The target is a lactococcin 972 family bacteriocin from Streptomyces.

Target sequence: MAKVAVTASVLLAGMAVATPAQAASGVTRGHIGCFNYSYGDGISTTTVYFHNICKHTATINIWWKDGRIDYMRAATVKANGKGHLKHTGSIKSIYG

Starting antibody Fv, numbered sequentially along each chain: VH: QVQLVESGGGVVKPGGSLRVSCVVSGFTFSAYWMHWVRQAPGKGLEWVSSINQNGSYTNYAESVKGRFTISRDNAKNSLYLQMNSLRAEDTAVYYCARIRLTDNDYYADDPWGQGTLVTVSS VL: QAVVTQPPSVSGAPGQRVIISCTGSGSNIGPGDEVHWYQQLPGTAPKLLIYGNNKRASGVPDRFSGSKSGTSASLAITGLQAEDEADYYCQSVGRNNVIVFGGGTKLTVL

Modelled complex:
């Protein structure tokens, strides 16, 4: 029976990949300028972990939103250095 | 050796304008946030303004918003504070500083300059 | 404005322990907010002493320590020495990205 071809055609036709219906809040990963970064969904606080993959000192700038209030923090990180920044709220934006 | 050298202080009348400058050496200026902090004679430290590494973000104390402008020229390793509509309460020593606000991996040293005195007097 | 409060002065004899407090509110010393400490010797620019609540800057002896609990922070100095006589400032970051210094504490060594 040709039912497998229809199923494979739908998946091969680039249908959106189904995500697990019960997938927990996941880790967000990204790259900006010299930095690879990651953070999870915090309940009341969010910690951003980062790695300066450049061969020179660079600064990462992170904005949190906690209700209507924005908070910003920065870290200056040596070449190949790692670090983290934590604050109340969720991530609004990250600049490198 | 890290150096921060402020200049441009002096005496100015209320309502006047003055620009103070800071020239840095001994570190990669363009990689760091820079700050102005002031100290009135006999008083405590007061944060004035901050600028990020490329100048795309600036922030000001409420007491100076709309009157002061922070800027930088990374090619000249220089930080600036343009002060307009000066008031008596702006009288202070102005410090150029590389203040770290957070993070534990590289903050073993956080140099300040020697300061430049601004006096606002009738 | 945001206000962070320090006692105006503290004193102690050589060898003793002193504690300098830094009291704020949830809007300037709340969860996730860090407190930093500066030492200012007479006639000099401030020098970073403690950062990130409890980390010592380069060259700072381990008799200096910092802590944070709730909306307050403390600087403790043990084994007090004459050269510790200085002004001490705490610094936090308040709401809307303002930077807040405490009013300063003059430490006198008796």
């Amino acid at each position: 029976m040709a039912k497998v071809a229809v199923t494979a055609s739908v998946l091969l036709a680039g249908m959106a990949v189904a995500t697990p219906a019960q997938a927990a809040s996941g880790v967000t990963r990204g790259h900006i300028g010299c930095f690879n970064y990651s953070y999870g969904d915090g309940i009341s606080t969010t910690t951003v972990y980062f790695h300066n993959i450049c061969k020179h000192t660079a600064t990462i700038n992170i904005w949190w939103k906690d209700g209507r209030i924005d908070y910003m923090r920065a870290a200056t990180v040596k070449a190949n250095g790692k670090g983290h920044l934590k604050h109340t709220g969720s991530i609004k934006s990250i600049y490198g | 050796q890290v150096q921060l050298v402020e200049s441009g202080g002096g005496v100015v009348k209320p309502g006047g304008s003055l620009r103070v400058s800071c020239v840095v050496s001994g570190f990669t200026f363009s990689a760091y946030w820079m700050h102005w902090v002031r100290q009135a004679p006999g008083k405590g430290l007061e944060w004035v303004s901050s600028i990020n590494q490329n100048g795309s973000y600036t922030n000001y104390a409420e007491s100076v918003k709309g009157r002061f402008t922070i800027s930088r020229d990374n090619a000249k390793n220089s930080l600036y504070l343009q002060m307009n509509s000066l008031r008596a309460e702006d009288t202070a020593v102005y410090y150029c500083a590389r203040i770290r606000l957070t993070d534990n991996d590289y903050y073993a040293d956080d140099p300040w300059g020697q300061g430049t005195l601004v006096t606002v007097s009738s | 404005q945001a206000v962070v409060t320090q006692p105006p002065s503290v004193s102690g004899a050589p060898g003793q322990r002193v504690i300098i407090s830094c009291t704020g509110s949830g809007s300037n010393i709340g969860p996730g907010d860090e407190v930093h400490w500066y030492q200012q010797l007479p006639g000099t620019a401030p020098k970073l002493l403690i950062y990130g609540n409890n980390k010592r800057a380069s060259g700072v002896p381990d008799r200096f320590s910092g802590s944070k609990s709730g909306t307050s922070a403390s600087l403790a100095i043990t084994g007090l020495q004459a050269e510790d006589e200085a002004d001490y400032y705490c610094q936090s970051v308040g709401r809307n990205n303002v930077i807040v210094f405490g009013g300063g504490t003059k430490l006198t060594v008796l």

All structures and binding effects here are computed estimates that await experimental confirmation.

## Mutant 1

In VH S56→N + VH N104→T, the original serine has no stable contact and the asparagine grazes target H84. Predicted binding stays about level, so the starting design remains the template. VH N56 is also unengaged, while VH T104 brushes target F50, A75 and T76, apparently trading one marginal interaction for another.

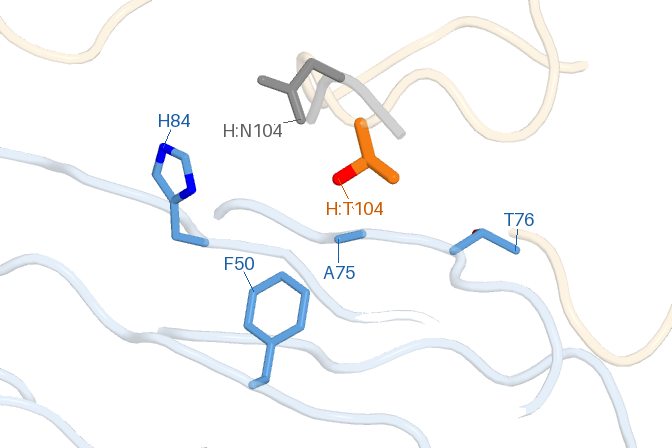
VH N104→T, old side chain gray and new orange, with target F50, A75, T76 and H84 in blue. The close-ups each come from a single predicted structure, whose polar contacts are dashed; the discussion ignores those that don't recur across predictions.

## Mutant 2

Logged VH W33→E + VL V93→I. The tryptophan hydrogen-bonds to target N61 and covers M72 and A74; the valine meets target R73. Predicted affinity: greatly worsened. The mutant cannot be placed reliably. A charge facing nonpolar target side chains may be costly, though neither substitution is isolated.

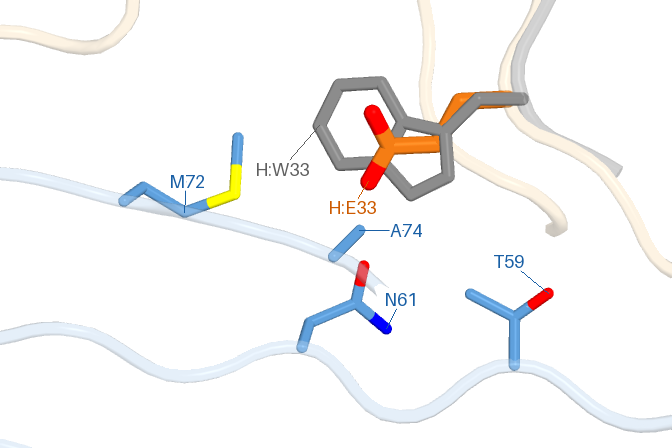
VH W33→E laid onto the template's pose, with target T59, N61, M72 and A74.

## Mutant 3

VH A31→V + VH Q53→L + VH Y57→R replaces residues touching, respectively, target T57 and T59, T59 alone, and W63 and M72. The combination sharply reduces predicted affinity. No dependable binding mode emerges. Losing the tyrosine's packing and the glutamine's hydrogen bond to the target backbone could both contribute.

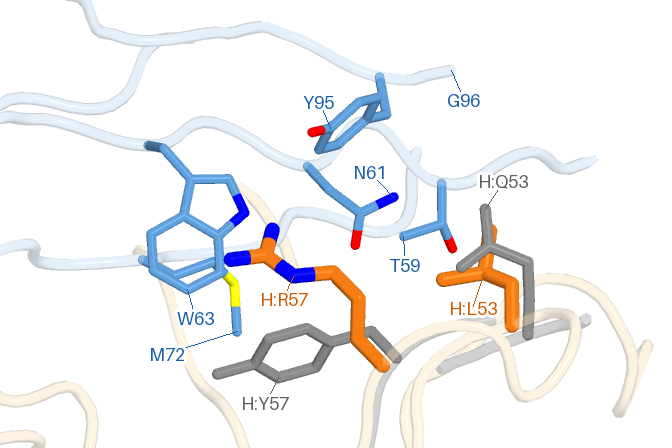
VH Y57→R + VH Q53→L laid onto the template's pose, near target T59, N61, W63 and M72.

## Mutant 4

Before VH W33→F + VH Y106→D + VL G32→D, the tryptophan contacts target N61, M72 and A74, the tyrosine rests on K78, and the glycine skims K86. With these introduced, modelled affinity rises, and this becomes the template.

VH F33 lies across target T59, N61, M72 and A74. VH D106 contacts target V77 and hydrogen-bonds to the backbone of T76 and K78. Preserved nonpolar cover plus new backbone bonding may explain the gain.

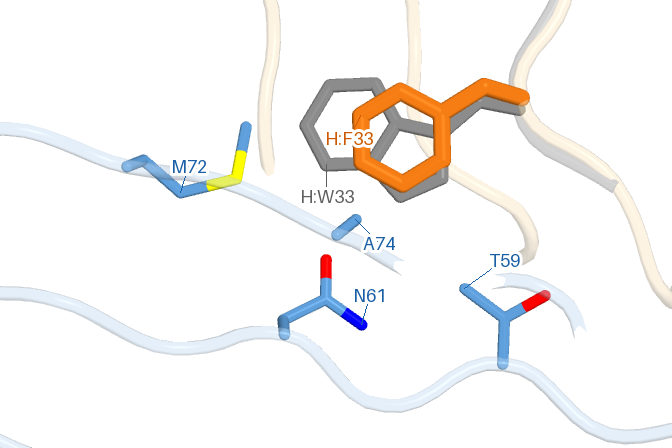
VH W33→F with target T59, N61, M72 and A74.

## Mutant 5

VH Y57→S + VL V93→Y + VL N97→V alters the tyrosine on target W63 and M72, the valine on R73, and the asparagine on Y71 and M72. Introduced into the template, it produces a predicted loss in binding.

VH S57 disengages, VL Y93 only grazes target R73, and VL V97 touches target M72 without the asparagine's bond to its backbone. These losses, with others along VH, seem to outweigh a new salt bridge from VL D32 to target K86.

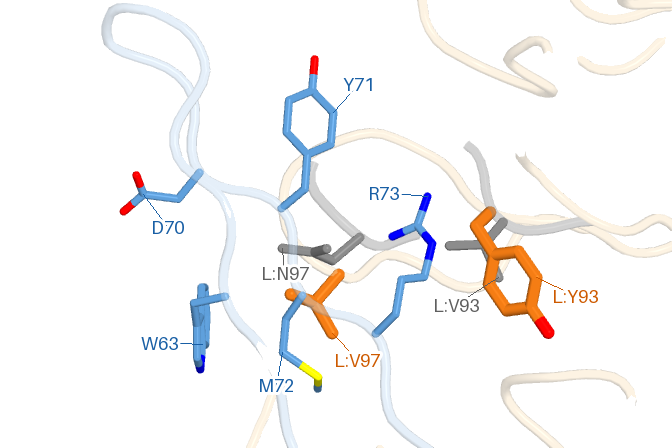
VL N97→V + VL V93→Y near target Y71, M72 and R73.

## Mutant 6

Consider VH D105→V + VH D106→H. Both aspartates bond to the backbone of target T76, and the second also engages V77 and K78. Relative to the template, computed affinity is lowered. VH V105 makes only glancing contact, and VH H106 bonds instead to the backbone of target K82. Aspartate, a compact hydrogen-bond acceptor, may suit this stretch better.

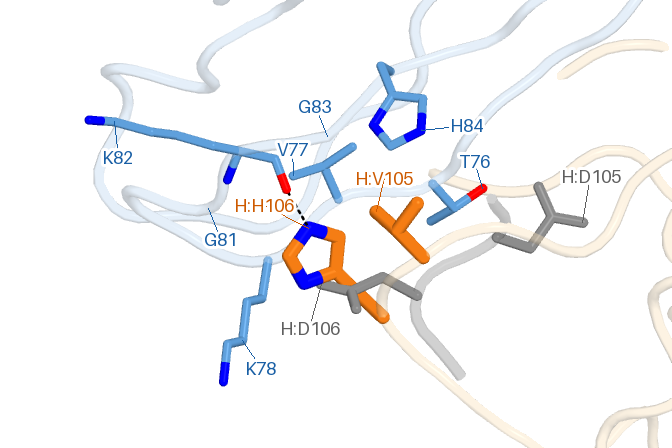
VH D106→H + VH D105→V, with the template laid onto the new pose, near target T76, V77, K78 and K82.

## Mutant 7

In VH A31→S + VH Y32→Q, the outgoing alanine contacts target T57 and T59, and the tyrosine leans on T76. Predicted binding drops. VH S31 preserves the alanine's contacts, while VH Q32 hydrogen-bonds to target T76. That bond may be a poor exchange for the ring's broad surface.

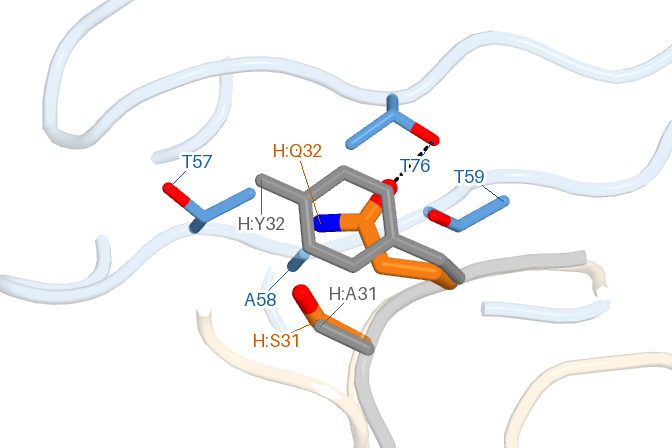
VH A31→S + VH Y32→Q with target T57, A58, T59 and T76.

## Mutant 8

Logged VH F33→Y + VH N104→D + VH D106→G. The phenylalanine covers the patch around target A74; the asparagine bonds to the target backbone at H84, the aspartate at T76 and K78. Expected affinity: much worse.

VH Y33 gains a bond to target N61, but VH Q53 loses its own. The backbone bonds vanish too, leaving VH D104 against target A75. Glycine's flexibility may help loosen the loop.

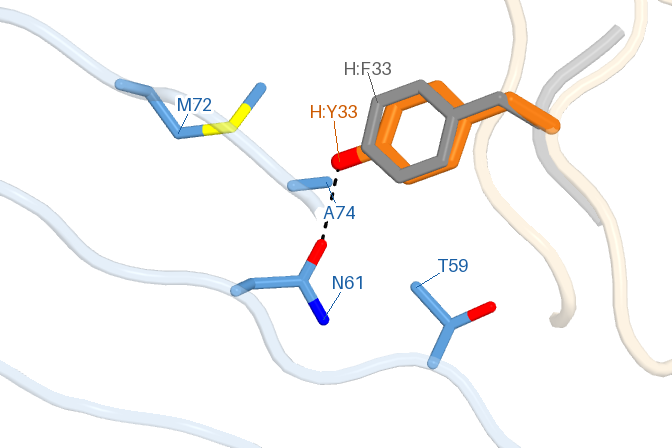
VH F33→Y with target T59, N61, M72 and A74.

## Mutant 9

VL D32→R + VL N97→G removes an aspartate grazing target K86 and an asparagine engaging Y71 and M72. The pair reduces predicted affinity. VL R32 reaches target T45, while VL G97 has no side chain to bond with the backbone of target M72. As in mutant 5, new contacts elsewhere apparently fail to compensate.

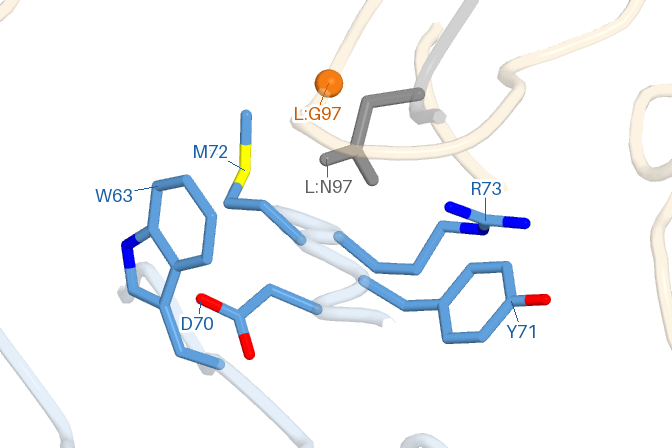
VL N97→G near target D70, Y71, M72 and R73.

## Mutant 10

VH Y32→R + VH Y57→Q + VH T102→L replaces the tyrosines on target T76 and on W63 and M72, plus a threonine touching L85 and bonding to the A74 backbone. With these introduced, computed affinity falls steeply. The complex is too uncertain for contacts to be read, though losing both rings is a plausible cause.

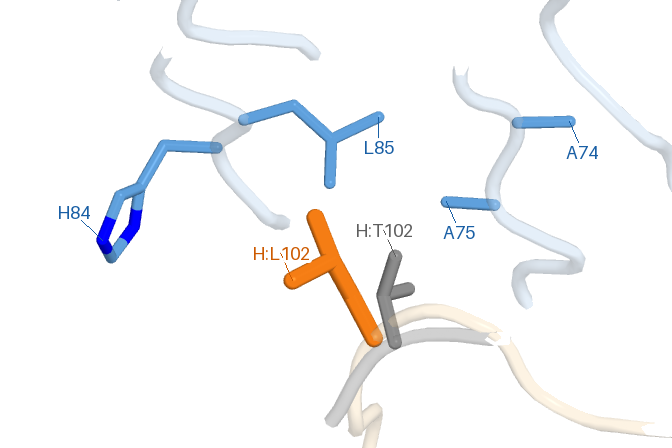
VH T102→L laid onto the template's pose, with target A74, A75, H84 and L85.

## Mutant 11

Before VH F33→L + VH D103→Y + VH Y107→N, the phenylalanine spans target T59, N61, M72 and A74, the aspartate has no lasting partner, and the tyrosine meets target T76. The set produces a predicted gain in binding and becomes the template.

VH L33 keeps only target A74, VH Y103 brushes target L85, and VH N107 is free. Bonds to the target backbone at T76 and H84 disappear, while VL D32 picks up target H87 and hydrogen-bonds to T88. That may help, but contacts at the substituted positions do not explain the gain.

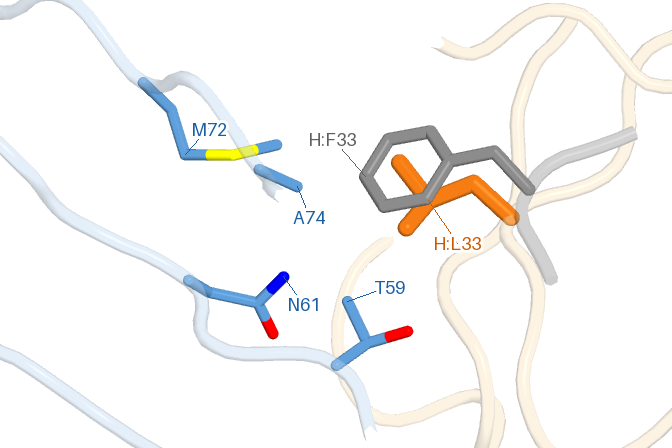
VH F33→L with target T59, N61, M72 and A74.

## Mutant 12

Consider VH Y32→P + VL D33→S + VL R95→E. The tyrosine touches target T76, the aspartate forms a salt bridge with R73 and bonds to H87, and the arginine lies against I69. Predicted affinity is lowered drastically, with no trustworthy placement. Serine cannot preserve the charge pair and proline may distort its loop, but the effects cannot be separated.

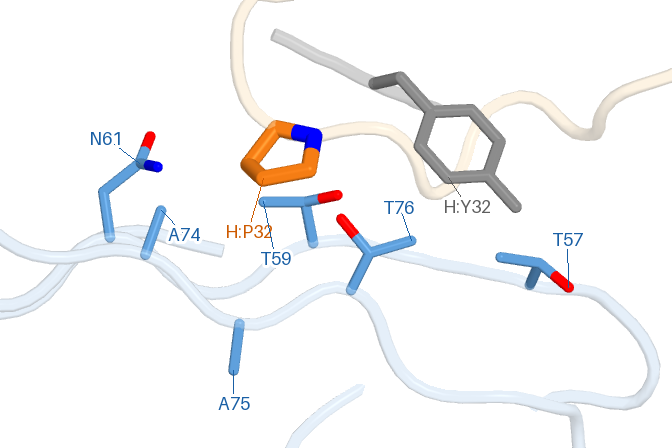
VH Y32→P laid onto the template's pose, near target T57, T59 and T76.

## Mutant 13

VH S56→T + VH Y57→L + VH Y103→V changes residues that respectively skim target M15, cover W63 and M72, and graze L85. Modelled binding drops sharply. VH T56 and VH V103 make no stable contact, and VH L57 moves to target Y95. Leucine seems unable to stand in for the ring against target W63 and M72.

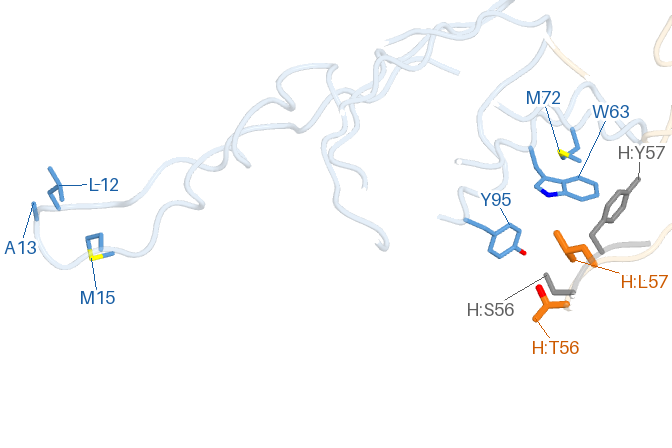
VH Y57→L + VH S56→T near target M15, W63, M72 and Y95.

## Mutant 14

Logged VH Y32→F + VH L101→G. The tyrosine rests on target T76, and the leucine just reaches A74. Predicted affinity: severely worsened. VH F32 keeps its contact and VH G101 has none, but the binder shifts, losing interactions with target T57, N61 and A74. The leucine may support the loop's shape, although the missing hydroxyl could also matter.

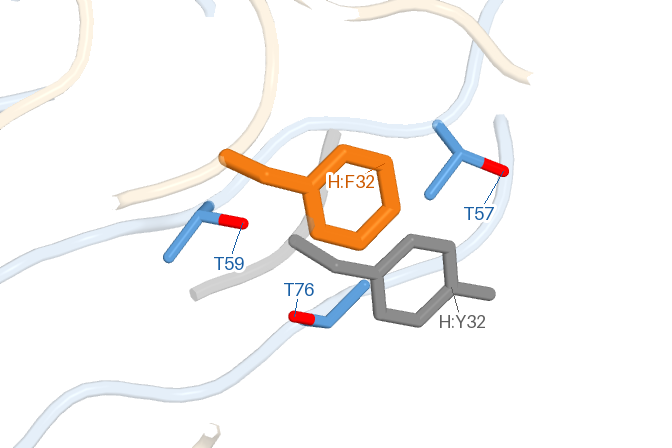
VH Y32→F with target T57, T59 and T76.

## Mutant 15

In VH A31→P + VH T102→Q, the alanine touches target T57 and bonds through its backbone to T59; the threonine has no regular contact in this template. The pair enhances predicted affinity and is carried forward.

VH P31 retains those contacts and adds target A58, VH Q102 reaches target L85, and VL N97 replaces VL V93 in bonding to target R73. Extra packing and a proline-stiffened loop are plausible contributors.

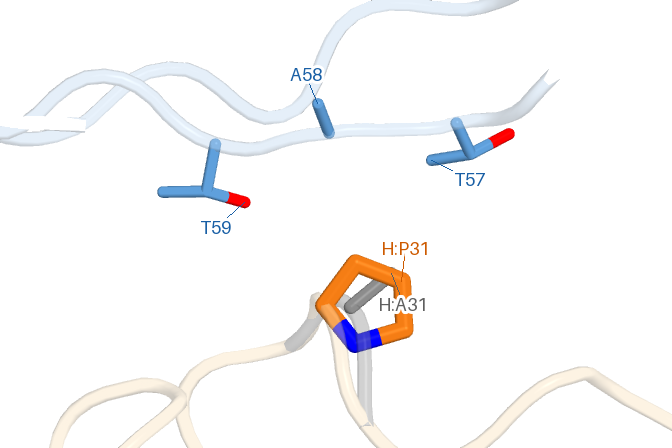
VH A31→P with target T57, A58 and T59.

## Mutant 16

VH L33→F + VH N52→F + VH Q102→S replaces the leucine on target A74, the asparagine bonded to N61, and the glutamine on L85. With these introduced, expected affinity falls a long way.

Both phenylalanines contact target N61 and M72, and VH S102 bonds to the backbone of target A74. VH Y57 loses target M72, and VH Q53 its bond to target T59. Since mutant 4 accommodates VH F33, crowding by the paired rings seems likelier than a problem with that residue alone.

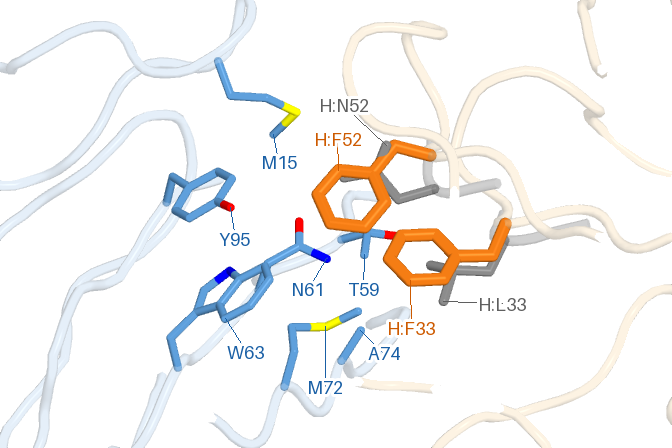
VH L33→F + VH N52→F near target M15, N61, M72 and A74.

## Final design

Mutant 15 is the best overall, predicted to bind far better than the start. It carries VH A31→P + VH W33→L + VH T102→Q + VH D103→Y + VH Y106→D + VH Y107→N + VL G32→D.

Final sequence: VH: QVQLVESGGGVVKPGGSLRVSCVVSGFTFSPYLMHWVRQAPGKGLEWVSSINQNGSYTNYAESVKGRFTISRDNAKNSLYLQMNSLRAEDTAVYYCARIRLQYNDDNADDPWGQGTLVTVSS VL: QAVVTQPPSVSGAPGQRVIISCTGSGSNIGPDDEVHWYQQLPGTAPKLLIYGNNKRASGVPDRFSGSKSGTSASLAITGLQAEDEADYYCQSVGRNNVIVFGGGTKLTVL

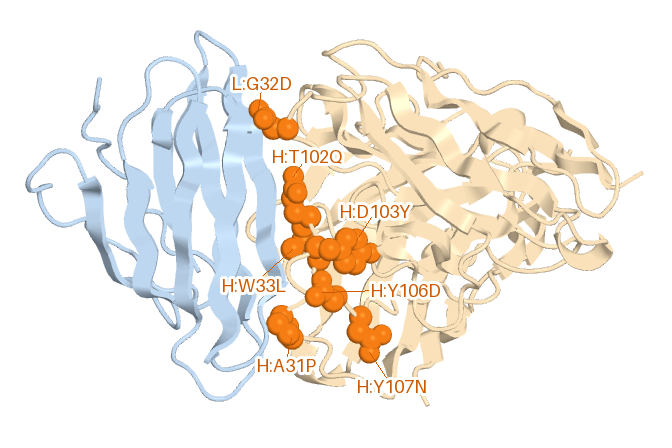
The final complex, target pale blue and binder pale orange, with side chains that differ from the start as orange spheres.

## What the target favors

The predictions favor packing across the target's strands, supported by hydrogen bonds. Because substitutions always come in groups, each positional preference is an inference.

On VH, they favor proline at 31 against target T57 and A58, nonpolar leucine or phenylalanine at 33 over target A74, and glutamine at 102 beside target L85. Tyrosine is preferred at VH 32, on target T76, and at VH 57, on target W63 and M72; every mutant replacing either fares worse. The amides of VH N52, VH Q53 and VL N97 supply bonds to target N61 and the T59 and M72 backbone. Acidic VL D33 pairs with target R73, flanked by compact VL V93, while VL D32 lies against target K86 and H87.

The predictions argue against charge at VH 33, bulky rings at both VH 33 and VH 52, removing the VL D33 charge, and glycine at VH 101, VH 106 or VL 97.